Q: The target is a bacterial DUF1572 domain-containing protein: MTKSFIENYHADALSSFCNAKKLAERAIEQVSDEEFFATIDEEANSVALIVKHIAGNLRSRWSDFLTNDGEKADRNRDTEFELIEDTRASLMQFWEEGWQILFSAIEPLTEEDFSKTVTIRGEPHSIIEAINRQLTHYSYHVGQIVFLAKHFRSNEWKTLSIAKNRSAEFNQFVGSGKAGDKKGVEGGLDFSDRDGNP

The starting binder is a nanobody: QVQLQESGGGLVQPGGSLRLSCAASGSISNFPLMGWYRQPPGKQREWVATINDMGDTFYADSVKGRFAISRDNAKNTVYLQMNDLKPEDTAVYYCNALLGGRRSWGQGTQVTVSS

Computed backbone of the complex, before any changes:
């Protein structure tokens, strides 16, 4: 065992962030632009909003990581949860820029740096605590993205019926009779040509 | 264990260019991260550039805009194109690959930028 714990942890943290980014992007690429912005209900976050939140957090947390609390003057937490003038393209650019900042902050960390303390929301954190905090946070949201992507792909037939950008069309379809009885499909979802795996 | 072998180092004038290559002994297709570090004379090894298995690239501020990392999975090779070289870029350049949460390192190749 010639390598230090810190060297192994550093490499593992980098790999874990890379895998989280990859998993999120593989899920995101499977949804249409409409689905990217869709919500399951009025209180749910869309894939787009979760992407915006992660990207904003990446920028704020990892810019000048060793010297700044993520509560920088240019951060606006309220707009991180709003989609005002955002497009899918602008959000994915914001996403990519955020990850660039994270990797540029973590890759150069030395073993000496790991003995330092940073402040997050006014509370001291070891470097390991700060990294673990953010890995947990991003993985949580990536799980939400994956769930939503599978839901929209899994519910394509029902989602087209319930998407309600065409709610008059859906209400007319449901009002005409039982949905499953009318199409020879039991009203259930058919994912054989879209979802081969969990 | 993957073995990494660097090549392409040498002596170059300021403002010149070099292309470093890192040949791997096996497939690199699924290596999450590969990249380059360098060790200047009398200094600690420092990060230069990283490329992941999705093709994303990341650079240290000191080389951003001048260096470009790329990978060729068919040739199991990672490259570092170094342009506008400066005396400060003089170092032994080490290829590295991350697999299973651990880094493997090459032997290093010397780059010397004479003033």
């Amino acid at each position: 065992m010639t390598k230090s714990f810190i060297e192994n942890y550093h490499a593992d943290a980098l790999s874990s962030f890379c895998n989280a980014k990859k998993l999120a992007e593989r899920a995101i690429e499977q949804v249409s632009d409409e689905e990217f912005f869709a919500t399951i209900d009025e209180e749910a976050n869309s894939v787009a909003l979760i992407v915006k939140h992660i990207a904003g957090n990446l920028r704020s947390r990892w810019s000048d990581f060793l010297t700044n609390d993520g509560e920088k003057a240019d951060r606006n937490r309220d707009t991180e949860f709003e989609l005002i003038e955002d497009t899918r393209a602008s959000l994915m650019q914001f996403w990519e820029e955020g990850w660039q900042i994270l990797f540029s902050a973590i890759e150069p960390l030395t073993e000496e740096d790991f003995s330092k303390t940073v402040t997050i929301r006014g509370e001291p954190h070891s470097i390991i605590e700060a990294i673990n905090r953010q890995l947990t946070h991003y993985s949580y949201h990536v799980g939400q993205i994956v769930f939503l992507a599978k839901h929209f792909r899994s519910n394509e037939w029902k989602t087209l019926s319930i998407a309600k950008n065409r709610s008059a069309e859906f209400n007319q379809f449901v009002g005409s009779g039982k949905a499953g009885d009318k199409k020879g499909v039991e009203g259930g979802l058919d994912f054989s040509d879209r979802d081969g795996n969990p | 264990q993957v073995q990494l072998q660097e090549s392409g180092g040498g002596l170059v004038q300021p403002g010149g260019s070099l292309r470093l290559s890192c040949a791997a002994s096996g497939s690199i297709s699924n290596f999450p991260l590969m990249g380059w570090y360098r060790q200047p004379p009398g200094k600690q090894r420092e990060w230069v550039a990283t490329i992941n298995d999705m093709g994303d690239t990341f650079y240290a501020d000191s080389v951003k805009g001048r260096f470009a990392i790329s990978r060729d999975n068919a040739k199991n090779t990672v490259y570092l194109q170094m342009n506008d070289l400066k005396p400060e870029d003089t170092a032994v350049y080490y290829c590295n690959a991350l697999l299973g949460g651990r880094r493997s390192w090459g032997q290093g190749t010397q780059v010397t930028v004479s003033s």

How does it sit on the target?

A: Every structure and binding verdict here comes from computation rather than experiment. Numbering runs sequentially along each chain, not by an antibody scheme.

The nanobody lies against a mostly helical surface. Its Y37 and T50 hydrogen-bond to target E107, its W47 packs there, and its R103 adds a salt bridge. In CDR2, D53 and D56 pair with target K22 and K21, while F58 rests on target Q100 and F103. L33 in CDR1 covers target L14 and C18, and L98 in CDR3 meets target A11.

Q: Frankly, are the binder substitutions F58R and R103V bad news for binding?

A: Yes, predicted binding suffers badly. Arginine puts a charge where a ring lay on target F103, and valine cannot keep the salt bridge to target E107. No reliable pose emerges, and either loss could be responsible.

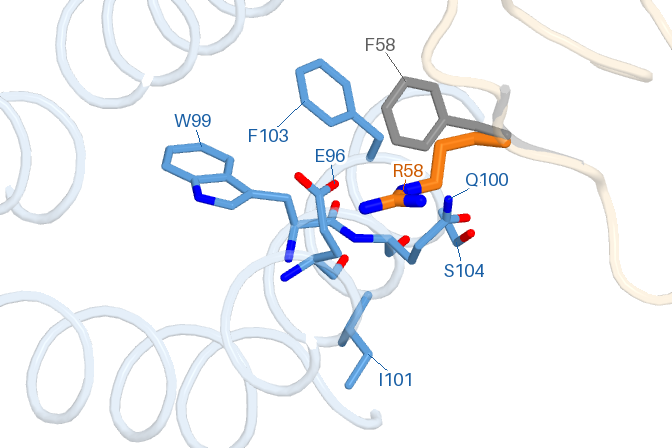
F58R laid onto the earlier pose, with the old side chain gray, the new one orange and target residues, including Q100 and F103, blue. The close-ups each come from a single predicted structure, whose polar contacts are dashed; the text goes by what most predictions agree on, which may be fewer bonds.

Q: Sort L33F with F58I into a bin: stronger, weaker or unchanged.

A: Much weaker, by prediction. Phenylalanine may crowd the space beside target L14 and C18, while isoleucine lacks the flat face that F58 offers target F103. The new contacts are too uncertain to check this.

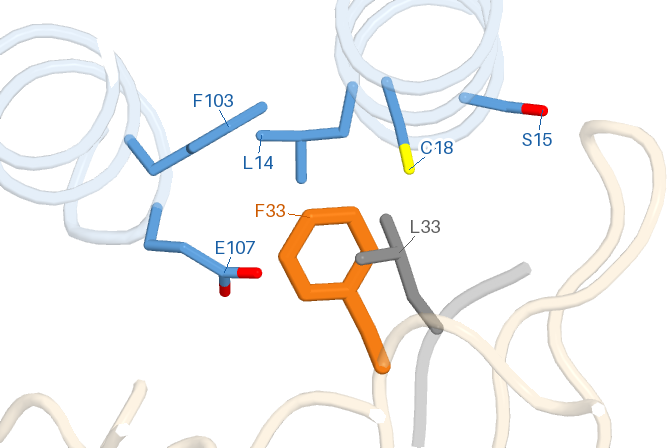
L33F beside target L14, C18 and F103.

Q: With L33F and M54K, would the binder hold on more firmly?

A: No, far less firmly in the model, with no settled placement. Binder M54 lies against target K22, so a lysine there could be repelled. L33F now appears in two losing designs, though never alone.

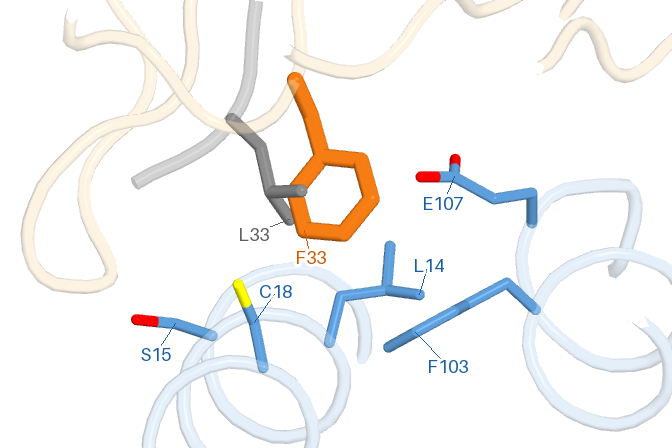
L33F among target L14, S15 and C18.

Q: Claim: P32M with F58I binds better than the working design. Agree or disagree?

A: Disagree; it is predicted to bind worse. Binder P32 only grazes target S15 and C18. Methionine could reach farther, but perhaps not enough to offset losing the F58 ring. The pose is too doubtful to say.

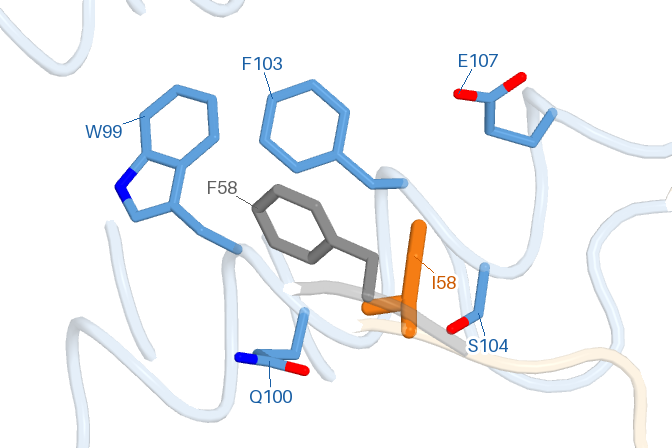
F58I near target W99, Q100 and F103.

Q: Suppose I'm ordering the design with D53K, L98Y and R103H. Does it bind better or worse?

A: Worse; computed binding drops sharply, leaving no dependable pose. Lysine would face target K22 with a like charge, and mostly neutral histidine is a poor partner for target E107. Tyrosine also adds bulk against target A11.

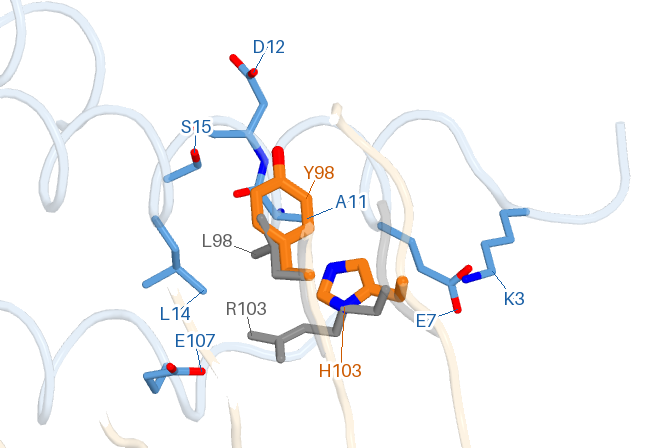
L98Y and R103H laid onto the earlier pose, near target K3, A11 and E107.

Q: Do P32L and R102V spell trouble?

A: No, predicted binding rises, and this becomes the working design. Where proline made glancing contact, L32 sits against target S15, C18 and N19, and binder L98 gains contact with S15. Binder position 102 stays marginal, brushing target K3 instead of N8 and A11. Fuller packing by leucine is a plausible explanation, but the two substitutions aren't separated.

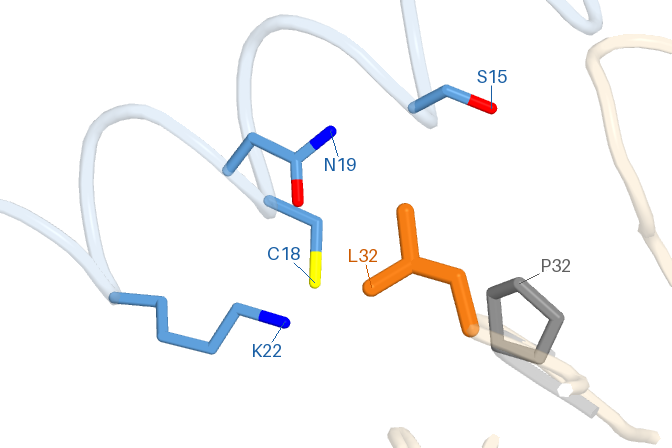
P32L beside target S15, C18 and N19.

Q: Which bin takes T57M with F58D: stronger, weaker or no change?

A: Weaker, by a wide predicted margin, and the binder cannot be placed with confidence. T57 bonds to target Q100 through its backbone, which methionine could also do. The likelier problem is aspartate, which would set a small charged group against target F103.

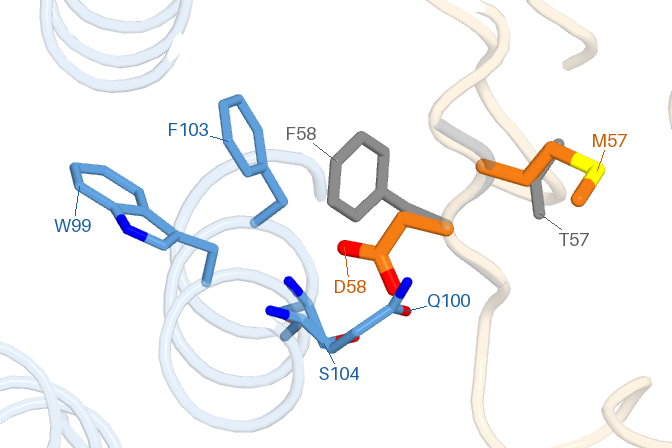
F58D and T57M laid onto the earlier pose, near target Q100 and F103.

Q: Would D56L and F58G give a firmer grip?

A: No, the expected grip is far looser, with no trustworthy pose. Leucine removes a negative charge near target E25 and E96, but also the salt bridge to target K21. Glycine leaves no side chain to cover target Q100 and F103.

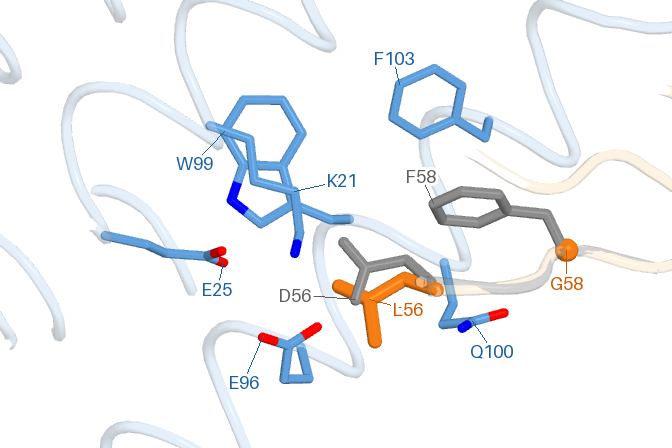
D56L and F58G laid onto the earlier pose, near target K21, E96 and F103.

Q: I claim L32Q with D53Q beats the working design. Do you agree?

A: I disagree; it is modelled to bind far worse. Q32 hydrogen-bonds to target S15 and N19, and binder L98 reaches target L14. However, Q53 reduces the salt bridge with target K22 to a hydrogen bond, and binder N52 and M54 lose their packing on target C18 and K22. New hydrogen bonds may repay little, since polar groups give up water to form them.

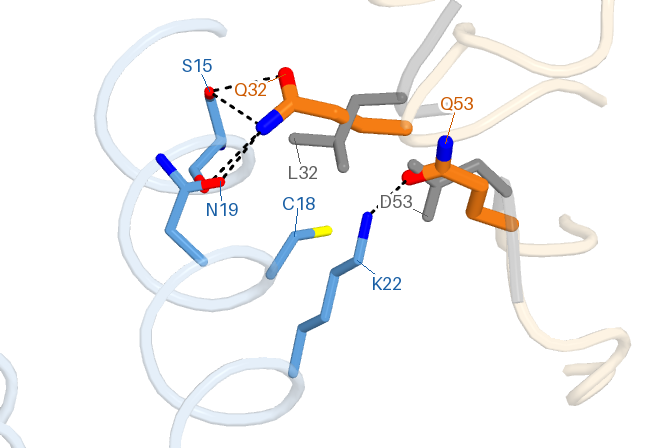
L32Q and D53Q with target S15, N19 and K22.

Q: If I order D56Y with G101Y, should I expect better or worse binding?

A: Worse; predicted binding drops. Y56 leans on target E96 instead of pairing with K21, and Y101 covers target D12 and S15, which glycine hardly reached. Binder L98 and G100 gain contacts too, but L32, N52 and M54 lose theirs with target N19, C18 and K22. CDR3 seems to gain at the other loops' expense.

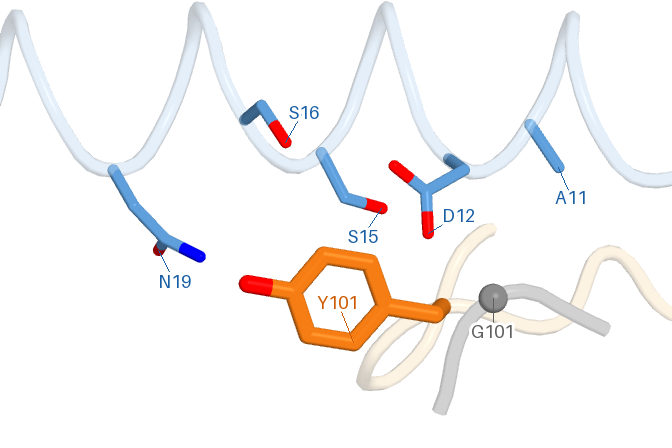
G101Y near target A11, D12 and S15.

Q: Straight answer: are L32V, D53S and L98F bad news?

A: Yes, modelled binding suffers greatly, and no clear pose forms. Valine shortens the reach toward target N19, serine gives up the charge pairing with target K22, and phenylalanine may be too large beside target A11.

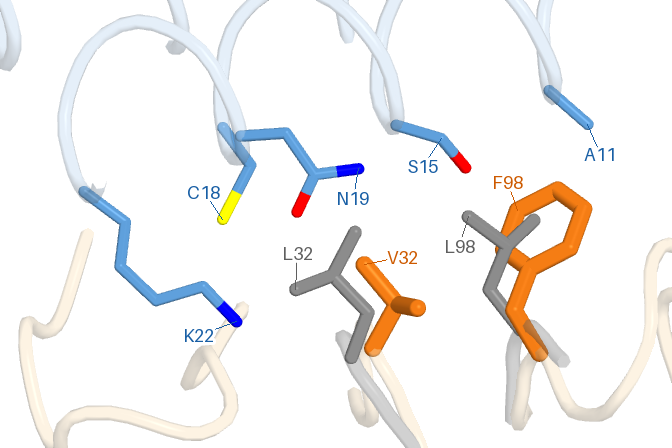
L98F and L32V laid onto the earlier pose, near target A11, S15 and C18.

Q: How would you file L32W with F58V: stronger, weaker or unchanged?

A: Far weaker, as computed. Tryptophan may overfill the spot where leucine meets target S15, C18 and N19, while valine probably covers too little of target F103. The arrangement is unresolved, so both are inferences.

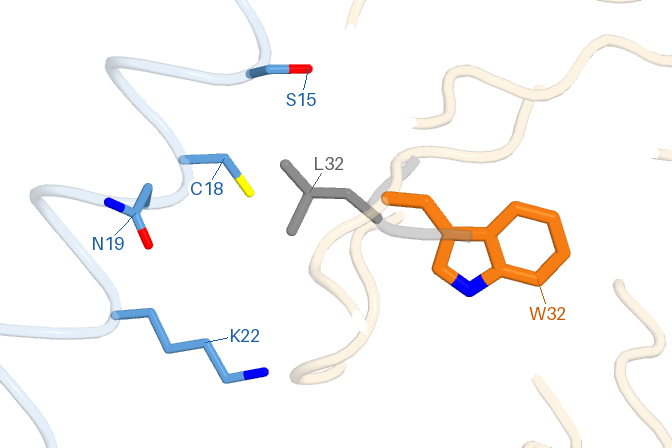
L32W beside target S15, C18 and N19.

Q: Given L98P and R103K, would the binder hold more tightly?

A: No, much less tightly by prediction, with no convincing placement. Proline could distort CDR3 where leucine meets target A11 and S15. Lysine keeps the charge facing target E107, but may not match arginine's reach and geometry.

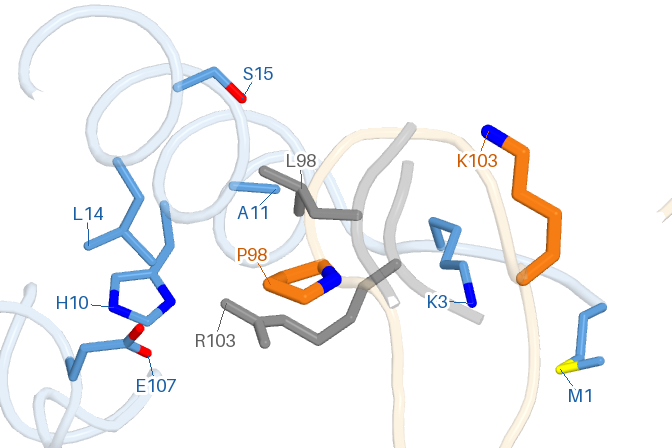
R103K and L98P laid onto the earlier pose, near target K3, A11 and E107.

Q: Agree or disagree: T57D with G100D makes a better binder?

A: Agree, it is predicted to bind better, and both substitutions join the working design. The contacts don't explain it. D57 loses the backbone hydrogen bond to target Q100 and only skims that residue, while binder position 100 has no lasting target contact before or after.

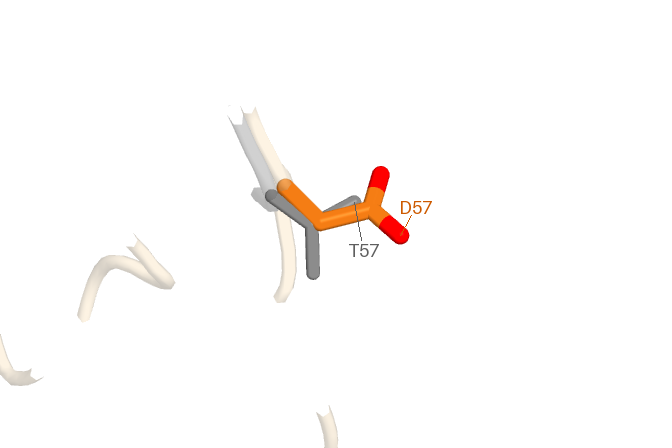
T57D, with no target residue close enough to be drawn.

Q: I'm weighing an order for L98Y with G101Y. Better or worse?

A: Far worse in the prediction, and the binder sits differently. Y98 leaves target A11 for S126 and E129, while Y101 lies on target F5, I6 and I128, instead of skirting N8, A11 and S15 as glycine did. The two large rings may not fit the earlier arrangement.

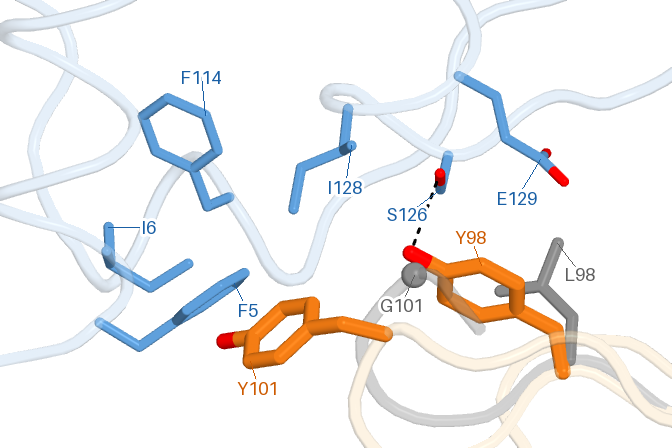
L98Y and G101Y with the old binder laid onto the new pose, near target F5, I6, S126 and E129.

Q: Are L33M, D57T and L98I bad news, then?

A: No, good news: predicted binding rises, and all three are kept. M33 retains target L14 and C18 and also reaches target F103. Restored T57 regains its backbone bond to target Q100, and I98 touches target L14 as well as A11. Flexible methionine and reshaped isoleucine plausibly fill this nonpolar patch better, though no single substitution can take the credit.

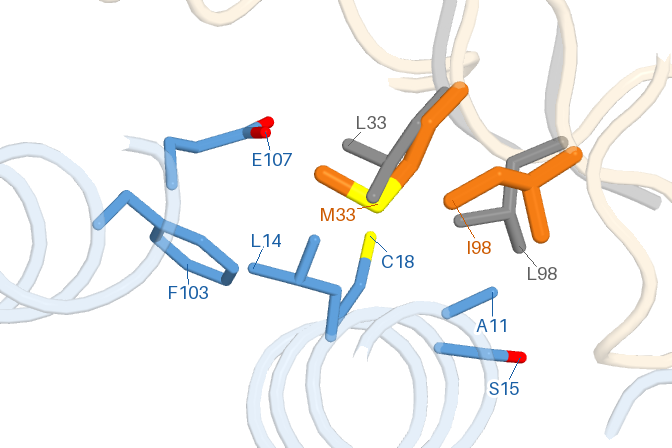
L33M and L98I with target A11, L14, C18 and F103.

Q: Which design comes out best overall?

A: The one carrying P32L, L33M, L98I, G100D and R102V. Its interface is modelled with confidence, and it is predicted to bind far better than the start: QVQLQESGGGLVQPGGSLRLSCAASGSISNFLMMGWYRQPPGKQREWVATINDMGDTFYADSVKGRFAISRDNAKNTVYLQMNDLKPEDTAVYYCNAILDGVRSWGQGTQVTVSS

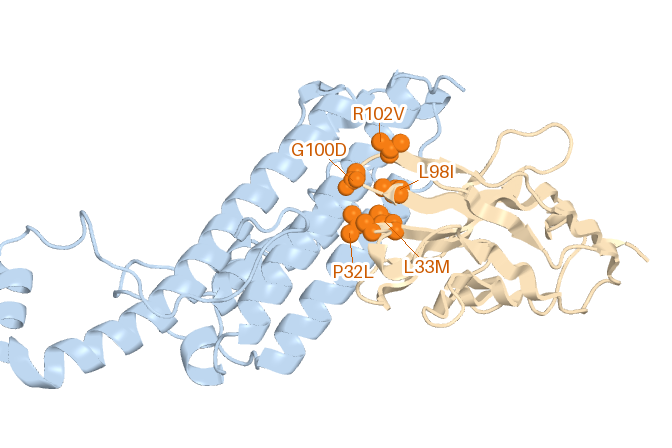
The final complex, with the target pale blue, the binder pale orange and side chains that differ from the start as orange spheres.

Q: So what does this target want from a binder?

A: The predictions favor medium-sized nonpolar side chains along the target helix from A11 to N19: binder L32, M33 and I98. They favor keeping aromatic F58 against target Q100 and F103, and acidic D53 and D56 opposite target K22 and K21. Binder R103 stays paired with target E107, alongside Y37, W47 and T50, which are never varied. Binder D100 and V102 have no clear contact role.

Substitutions always come in groups here, so individual blame is inferred. Still, every design that replaces binder F58, D53, D56 or R103 is predicted to bind worse, as is every one that puts an aromatic ring at binder position 32, 33, 98 or 101. Avoid that extra bulk, and avoid trading salt bridges for neutral contacts.